# Binder mutations at the surface of a DUF35 protein

A phenylalanine on one loop of the target, a DUF35 domain-containing protein from Mycobacteriales, stood out at the binding site. The starting minibinder surrounded it with strand, loop and helix residues, and its helix ran on across the target's sheet to a cluster of tryptophans. All structures and binding outcomes here were computed, not measured.

Target sequence: MTGSYGDRDSTTWWQALERQQLQVQQCTCGVLRWAPRALCNVCGSFDWEWFTTEGTGTVVTWTVTHRAFSPGTAVPFVVVLIRLDAGENLLLPGGWTGDTHGSDLTVGLKVVAEFTSSAPTDGDPSTLIRWRPQNQAN

Starting binder: GIYFRFADYKFVLDDDNKLVVFNGKGEKIYIFELDEDEDSEISFLRAIQEAMFYIENGTVYIYYNN

The two are predicted to dock like this:
């Protein structure tokens, strides 16, 4: 996607997904944060580094989406909200690789990230994050 | 339409296939056009994550208790 959105920090975050890395910012004061932003809301510093998480977390909530807006999309599909194990305030939405009606979801379920490439050959490729149960064989 | 809630923000897919984000005051703060050439799940997930970046960079410094 090459629309009007092209923040440098968001671009770097997306590129890390292409390397199968889920990164968050770590301020020099030690605070971890997501989504990317220039300024730490705890100490006010502009100094931070990327921190690569374990790609694990727990389910906070989810929604089941029943509307497709392009031909051929299977509905329903699930969007989950995950709290990362790296920090209790690190909340991230993502996809779900399990049951499309969400029947296998429960609050607190342990999950692991998966990385899905949507357009690996175009000039602006994008990889998405989806989640699966940690103890489920795939 | 379809909607997704996160904290005080509401994400709505409108009839024109735009992801619209409303803040806790009901104000429309972000609009993202979905790619109709992609699978709807993929397009929707990308749009939600881009909107989260916008919220954190656009509204955090204005925000606070609104």
């Amino acid at each position: 996607m090459t629309g009007s959105y092209g923040d440098r920090d968001s671009t770097t975050w997306w590129q890390a997904l292409e390397r199968q890395q889920l990164q968050v910012q770590q301020c020099t004061c030690g605070v971890l944060r997501w989504a990317p932003r220039a300024l730490c809301n705890v100490c006010g510093s502009f100094d931070w580094e990327w921190f690569t998480t374990e790609g694990t977390g727990t389910v906070v909530t989810w929604t089941v989406t029943h509307r497709a807006f392009s031909p051929g999309t299977a509905v329903p599909f699930v969007v989950v909200l995950i709290r990362l194990d790296a920090g209790e305030n690190l909340l991230l939405p993502g996809g779900w690789t399990g049951d499309t009606h969400g029947s296998d979801l429960t609050v607190g379920l342990k999950v692991v990230a998966e990385f899905t490439s949507s357009a690996p050959t175009d000039g602006d490729p994008s990889t998405l994050i989806r989640w699966r149960p940690q103890n489920q064989a795939n | 339409g379809i909607y997704f809630r996160f904290a005080d923000y509401k994400f709505v897919l409108d009839d024109d296939n735009k992801l619209v984000v409303f803040n806790g005051k009901g104000e429309k703060i972000y609009i993202f056009e979905l790619d109709e050439d992609e699978d709807s799940e993929i397009s929707f997930l990308r749009a939600i994550q881009e909107a989260m970046f916008y919220i954190e960079n656009g509204t955090v410094y204005i925000y606070y208790n609104n």

Each trial mutated the best design so far and was compared with it.

## The helix and its flanking strand and loop

Trial 1 put lysine in place of Phe4, which packed on target Val79 and Pro93, and methionine in place of Glu41, which touched target Phe77 and formed a salt bridge with Arg130. The pair was predicted to weaken binding and was dropped. No reliable complex emerged. A charge on a hydrophobic patch or the missing salt bridge could have been responsible.

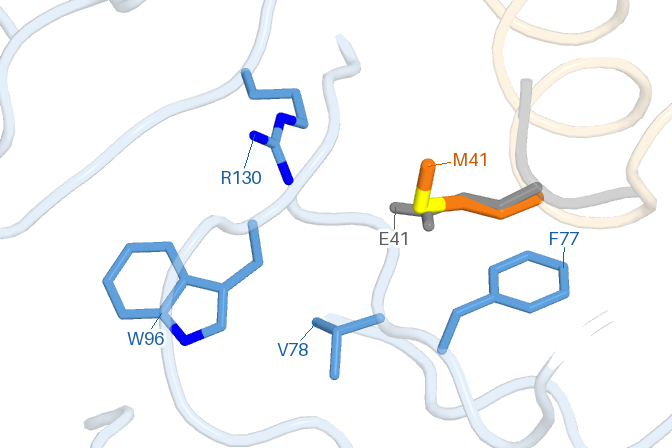
Methionine in place of Glu41 near target Phe77 and Arg130, with the old side chain gray, the new one orange and target residues blue. The close-ups each come from a single predicted structure, whose polar contacts are dashed; the description keeps to bonds found in a majority of the models.

In trial 2, alanine in place of Arg46 shortened a helix side chain that lay against target Trp14. This was computed to be unfavorable and was not kept. The binder's position became uncertain, suggesting that arginine's reach to the indole ring helped hold it.

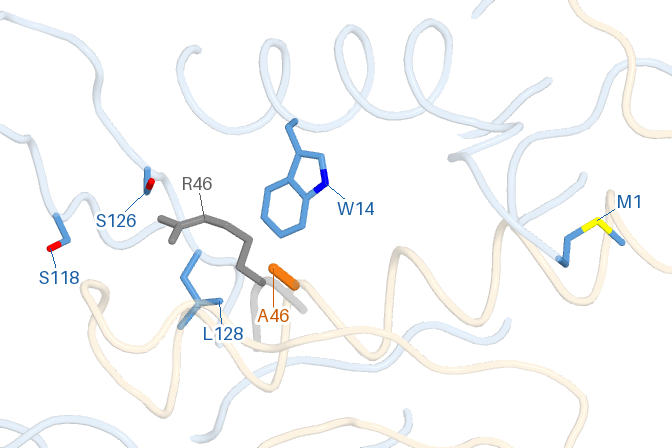
Alanine in place of Arg46, with target Trp14, Ser118 and Leu128.

Trial 3 placed lysine in place of Asp37, a loop residue without a lasting target contact. Predicted binding was essentially unchanged, and aspartate stayed. Lysine found no partner either, which probably explained the indifference to charge.

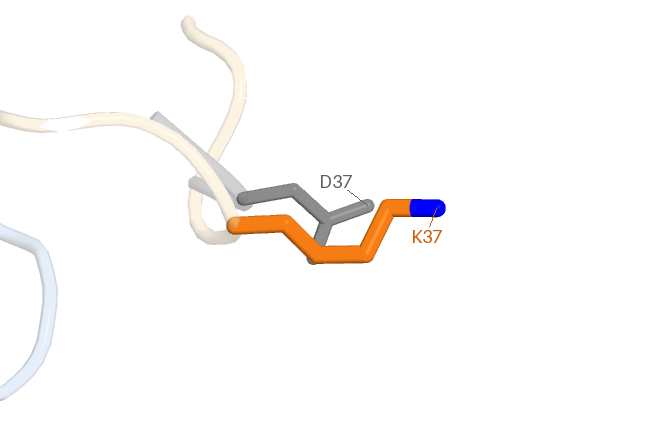
Lysine in place of Asp37, with no target residue close enough to draw.

Trial 4 combined asparagine in place of Glu36, which grazed the target's Phe69 loop, with tyrosine in place of Ser40, which hydrogen-bonded to Phe69, Ser70 and Thr73 there. The pair made little predicted difference and was set aside. Asn36 made no steady contact, while Tyr40 kept the packing and a backbone hydrogen bond to Thr73. The binder shifted, losing its hold on target Arg67 but reaching Trp50 and adding contact with Ala35, so gains may have offset losses.

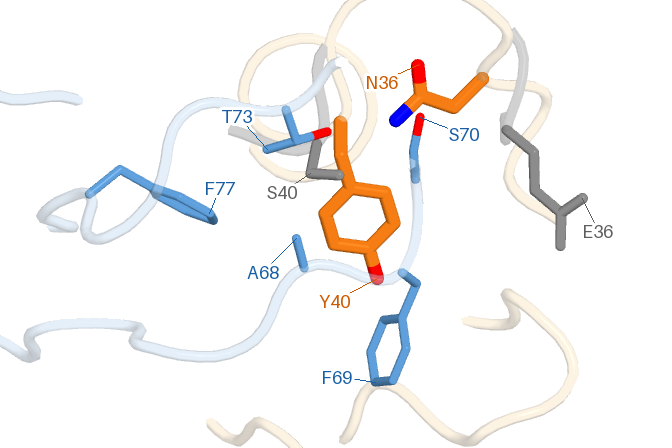
Tyrosine in place of Ser40 and asparagine in place of Glu36, with target Phe69, Ser70 and Thr73.

## The tryptophan cluster and the Phe69 loop

Trial 5 introduced valine in place of Gln49, which touched target Trp13 and Trp14 and hydrogen-bonded to the Pro93 backbone. The mutation was predicted to improve binding and was carried forward. Valine gave up the hydrogen bond but packed on Trp34 and Pro93 as well as the original tryptophans. This ring-lined pocket apparently suited a compact hydrocarbon better than an amide.

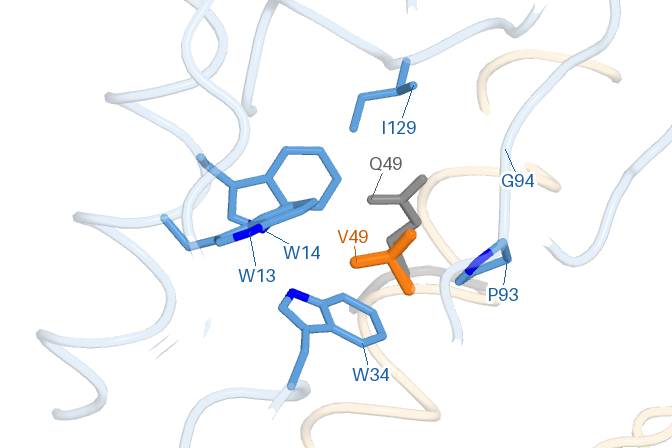
Valine in place of Gln49 among target Trp13, Trp14, Trp34 and Pro93.

Serine in place of Asp15, a loop residue that only brushed target Arg67, made up trial 6. Computed binding stayed about level, so it was not adopted. Ser15 formed a backbone hydrogen bond to Arg67, and binder Phe4 reached target Thr63, but neither seemed to add much.

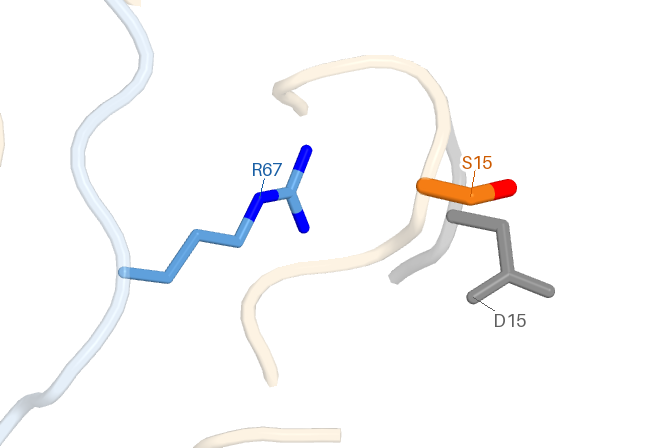
Serine in place of Asp15 beside target Arg67.

Trial 7 put glycine in place of Ser40, isoleucine in place of Leu45 and glutamine in place of Val49. The old residues had engaged the target's Phe69 loop, its sheet at Val79, Gly94 and Gly95, and its tryptophans, respectively. The set was predicted to impair binding severely and was discarded. No dependable binding arrangement remained. Glutamine undid the earlier gain, but the shares of the other mutations were unknown.

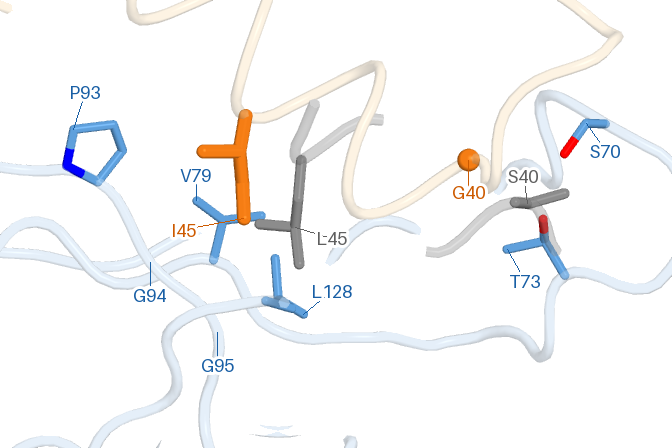
Glycine in place of Ser40 and isoleucine in place of Leu45, with target Ser70, Thr73, Val79, Gly94 and Gly95.

Trial 8 brought isoleucine in place of Phe6, serine in place of Asp39 and serine in place of Phe53. Phe6 had packed on target Leu81 and Leu91, Asp39 had hydrogen-bonded to Thr73, and Phe53 had covered the tryptophans, Ser10, Ala35 and Pro36. Computed to be strongly unfavorable, the combination was rejected. The complex could not be placed with confidence. Lost hydrophobic bulk at position 53 was a plausible cause, though it was not tested alone.

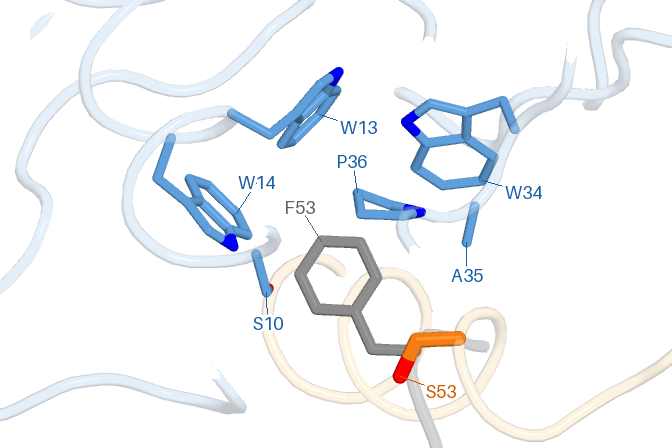
Serine in place of Phe53, facing target Trp13, Trp14, Trp34 and Pro36.

## The helix face over the target's sheet

In trial 9, leucine in place of Phe44 altered a residue resting on target Phe69, Phe77 and Val79. It was predicted to strengthen binding and was retained. Leucine touched only Phe77, so the contacts did not explain the gain; a smaller side chain may have let the helix settle more easily.

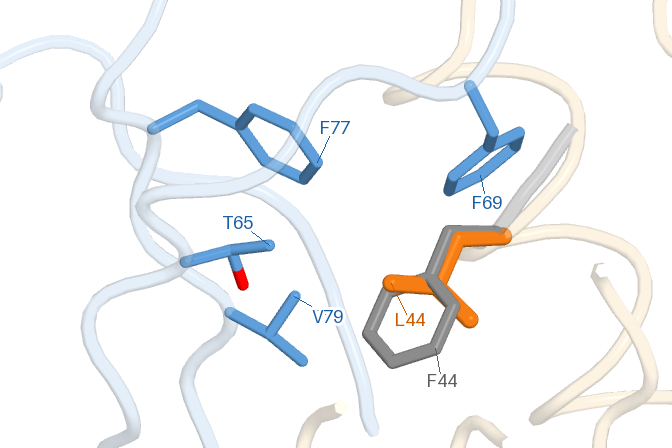
Leucine in place of Phe44, with target Phe69, Phe77 and Val79.

Trial 10 paired aspartate in place of Ile42, which touched target Leu128, with methionine in place of Phe53 at the tryptophan cluster. Together they were computed to be favorable, and both were kept. Asp42 held on to Leu128, reached Ser118 and formed a salt bridge with Arg130, while Met53 preserved phenylalanine's contacts. Binder Asp35 also gained a hydrogen bond to target Thr121. The charge pairing offered a likely explanation, but neither mutation was isolated.

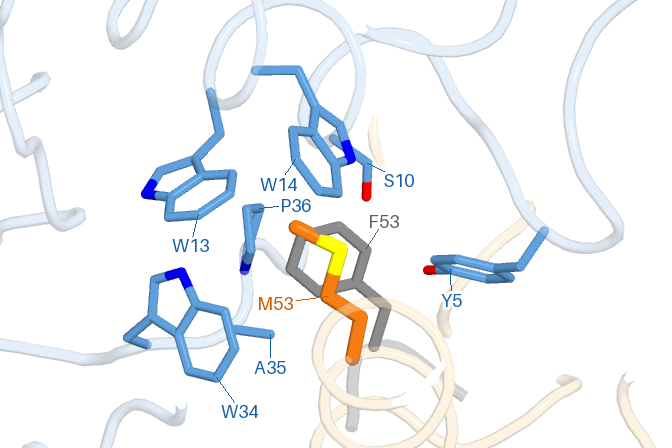
Methionine in place of Phe53, with target Trp13, Trp14, Trp34 and Pro36.

Trial 11 used methionine in place of Phe4, by then against target Leu81, and isoleucine in place of Met52, which lay on target Trp34 and Pro93. A predicted improvement in binding made this the best design so far. Met4 had no steady contact, binder Phe6 picked up Leu81, and Ile52 kept methionine's partners. Other contacts came and went without revealing a clear cause.

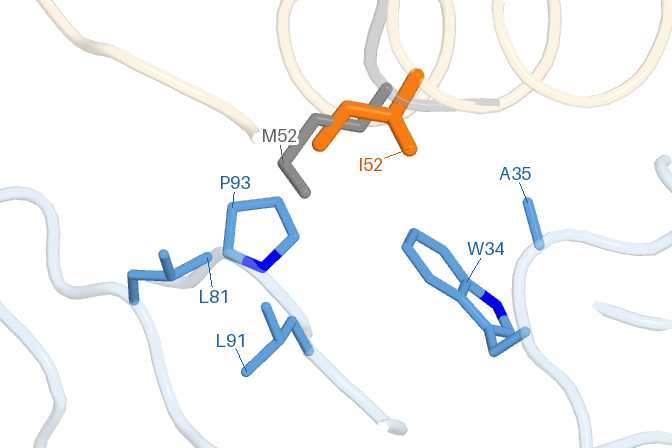
Isoleucine in place of Met52 next to target Trp34 and Pro93.

## The binder's strands and the start of its helix

Trial 12 tested serine in place of Gly1, which had no steady contact, and aspartate in place of Asn17, which hydrogen-bonded to target Arg67 and packed on Phe69. Binding was predicted to remain much the same, and neither was retained. Ser1 stayed free, and Asp17 formed a salt bridge with Arg67. Swapping one polar interaction for another evidently gained little.

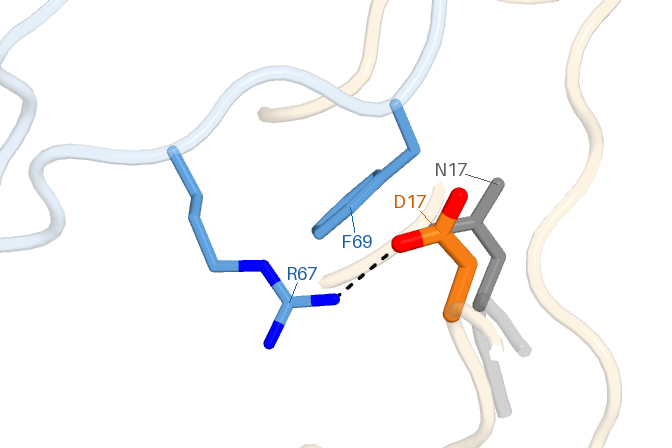
Aspartate in place of Asn17, with target Arg67 and Phe69.

Trial 13 again had serine in place of Gly1, now with arginine in place of Ala7 and lysine in place of Thr59. None of these loop residues had held a steady contact. The set was predicted to strengthen binding and was carried forward. Only Arg7 engaged the target, lying along Leu91 and hydrogen-bonding to the Asn89 backbone. That made it the likeliest contributor, though not a proven one.

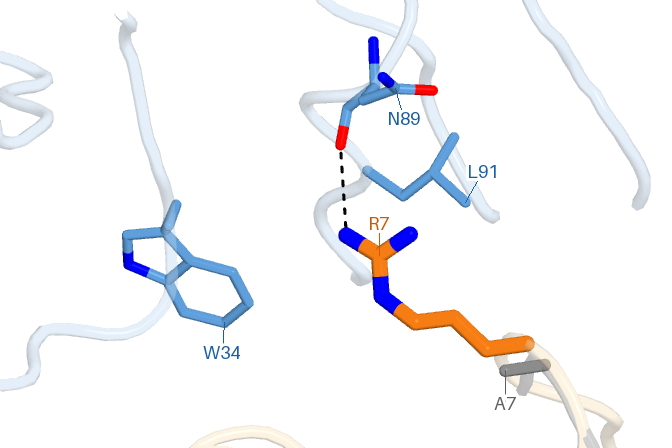
Arginine in place of Ala7 near target Asn89 and Leu91.

Trial 14 put serine in place of Tyr3, which packed on target Thr63, Thr65 and Val79 and hydrogen-bonded to both threonines, and glutamine in place of Leu45, which covered target Val79, Gly94, Gly95 and Leu128. Binding was predicted to weaken sharply, and the pair was dropped. Ser3 scarcely reached Thr63, and Gln45 kept only the glycines. Binder Met4 moved onto the sheet but apparently could not make up for the lost packing.

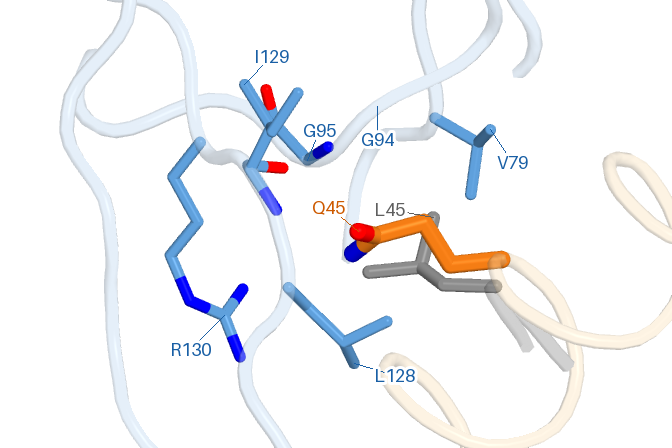
Glutamine in place of Leu45, with target Val79, Gly94, Gly95 and Leu128.

Proline in place of Ser40, the helix residue hydrogen-bonded to the target's Phe69 loop, was trial 15. It was predicted to impair binding, so serine stayed. Proline still packed on Phe69 and Thr73 but made no hydrogen bonds, and neighboring binder residues Glu38 and Asp39 lost theirs. Unlike serine or tyrosine, proline has no backbone NH to donate, which probably mattered.

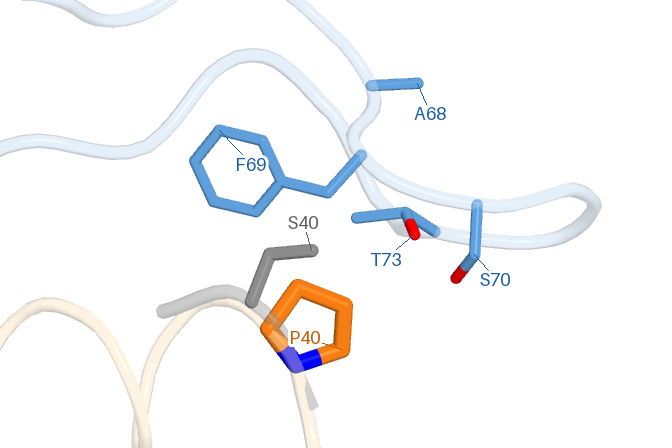
Proline in place of Ser40 beside target Phe69, Ser70 and Thr73.

Trial 16 joined glycine in place of Ser40, at the same loop, with phenylalanine in place of Leu44, which touched target Phe77. The result was computed to be highly unfavorable and was not kept. Gly40 retained backbone hydrogen bonds but lost serine's side-chain contacts, while Phe44 regained Phe69 and Val79. Reversing the earlier gain at position 44 probably contributed, and glycine may have loosened the helix.

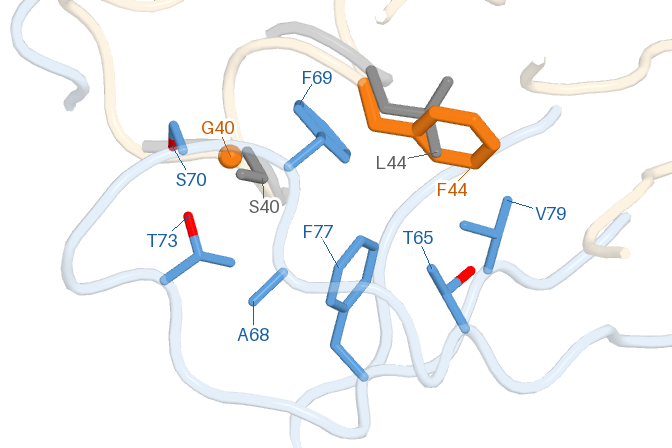
Glycine in place of Ser40 and phenylalanine in place of Leu44, with target Phe69, Ser70, Thr73, Phe77 and Val79.

## What the target wants from a binder

The best design overall came from trial 13. It was predicted to bind far better than the start, with a confidently modelled interface.

Final binder: SIYMRFRDYKFVLDDDNKLVVFNGKGEKIYIFELDEDEDSEDSLLRAIVEAIMYIENGKVYIYYNN

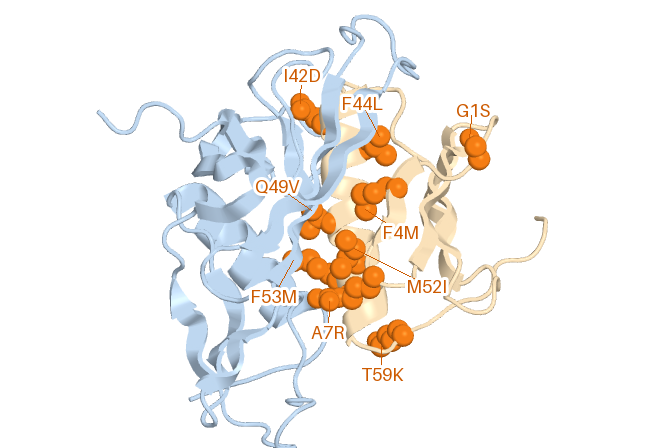
The final complex, with the target pale blue, the binder pale orange and side chains that differ from the start as orange spheres.

The predictions favored a largely aliphatic helix face. Binder Val49, Ile52 and Met53 fitted the target's tryptophan cluster, with Leu44 on Phe77 and Leu45 on the sheet. Only valine over glutamine at 49 and leucine over phenylalanine at 44 were single-mutation gains.

Around this core, the favored design had a long arginine at 46 against target Trp14, acidic residues at 41 and 42 facing Arg130, and Ser40 hydrogen-bonded to the Phe69 loop. Binder Tyr3, Phe6 and Arg7 extended the interface along the sheet.

The predictions argued against alanine at 46 and proline at 40. On evidence from combined mutations only, they also discouraged glycine at 40, serine at 3 or 53, glutamine at 45, and lysine at 4 with methionine at 41. Additional contacts alone did not guarantee better predicted binding.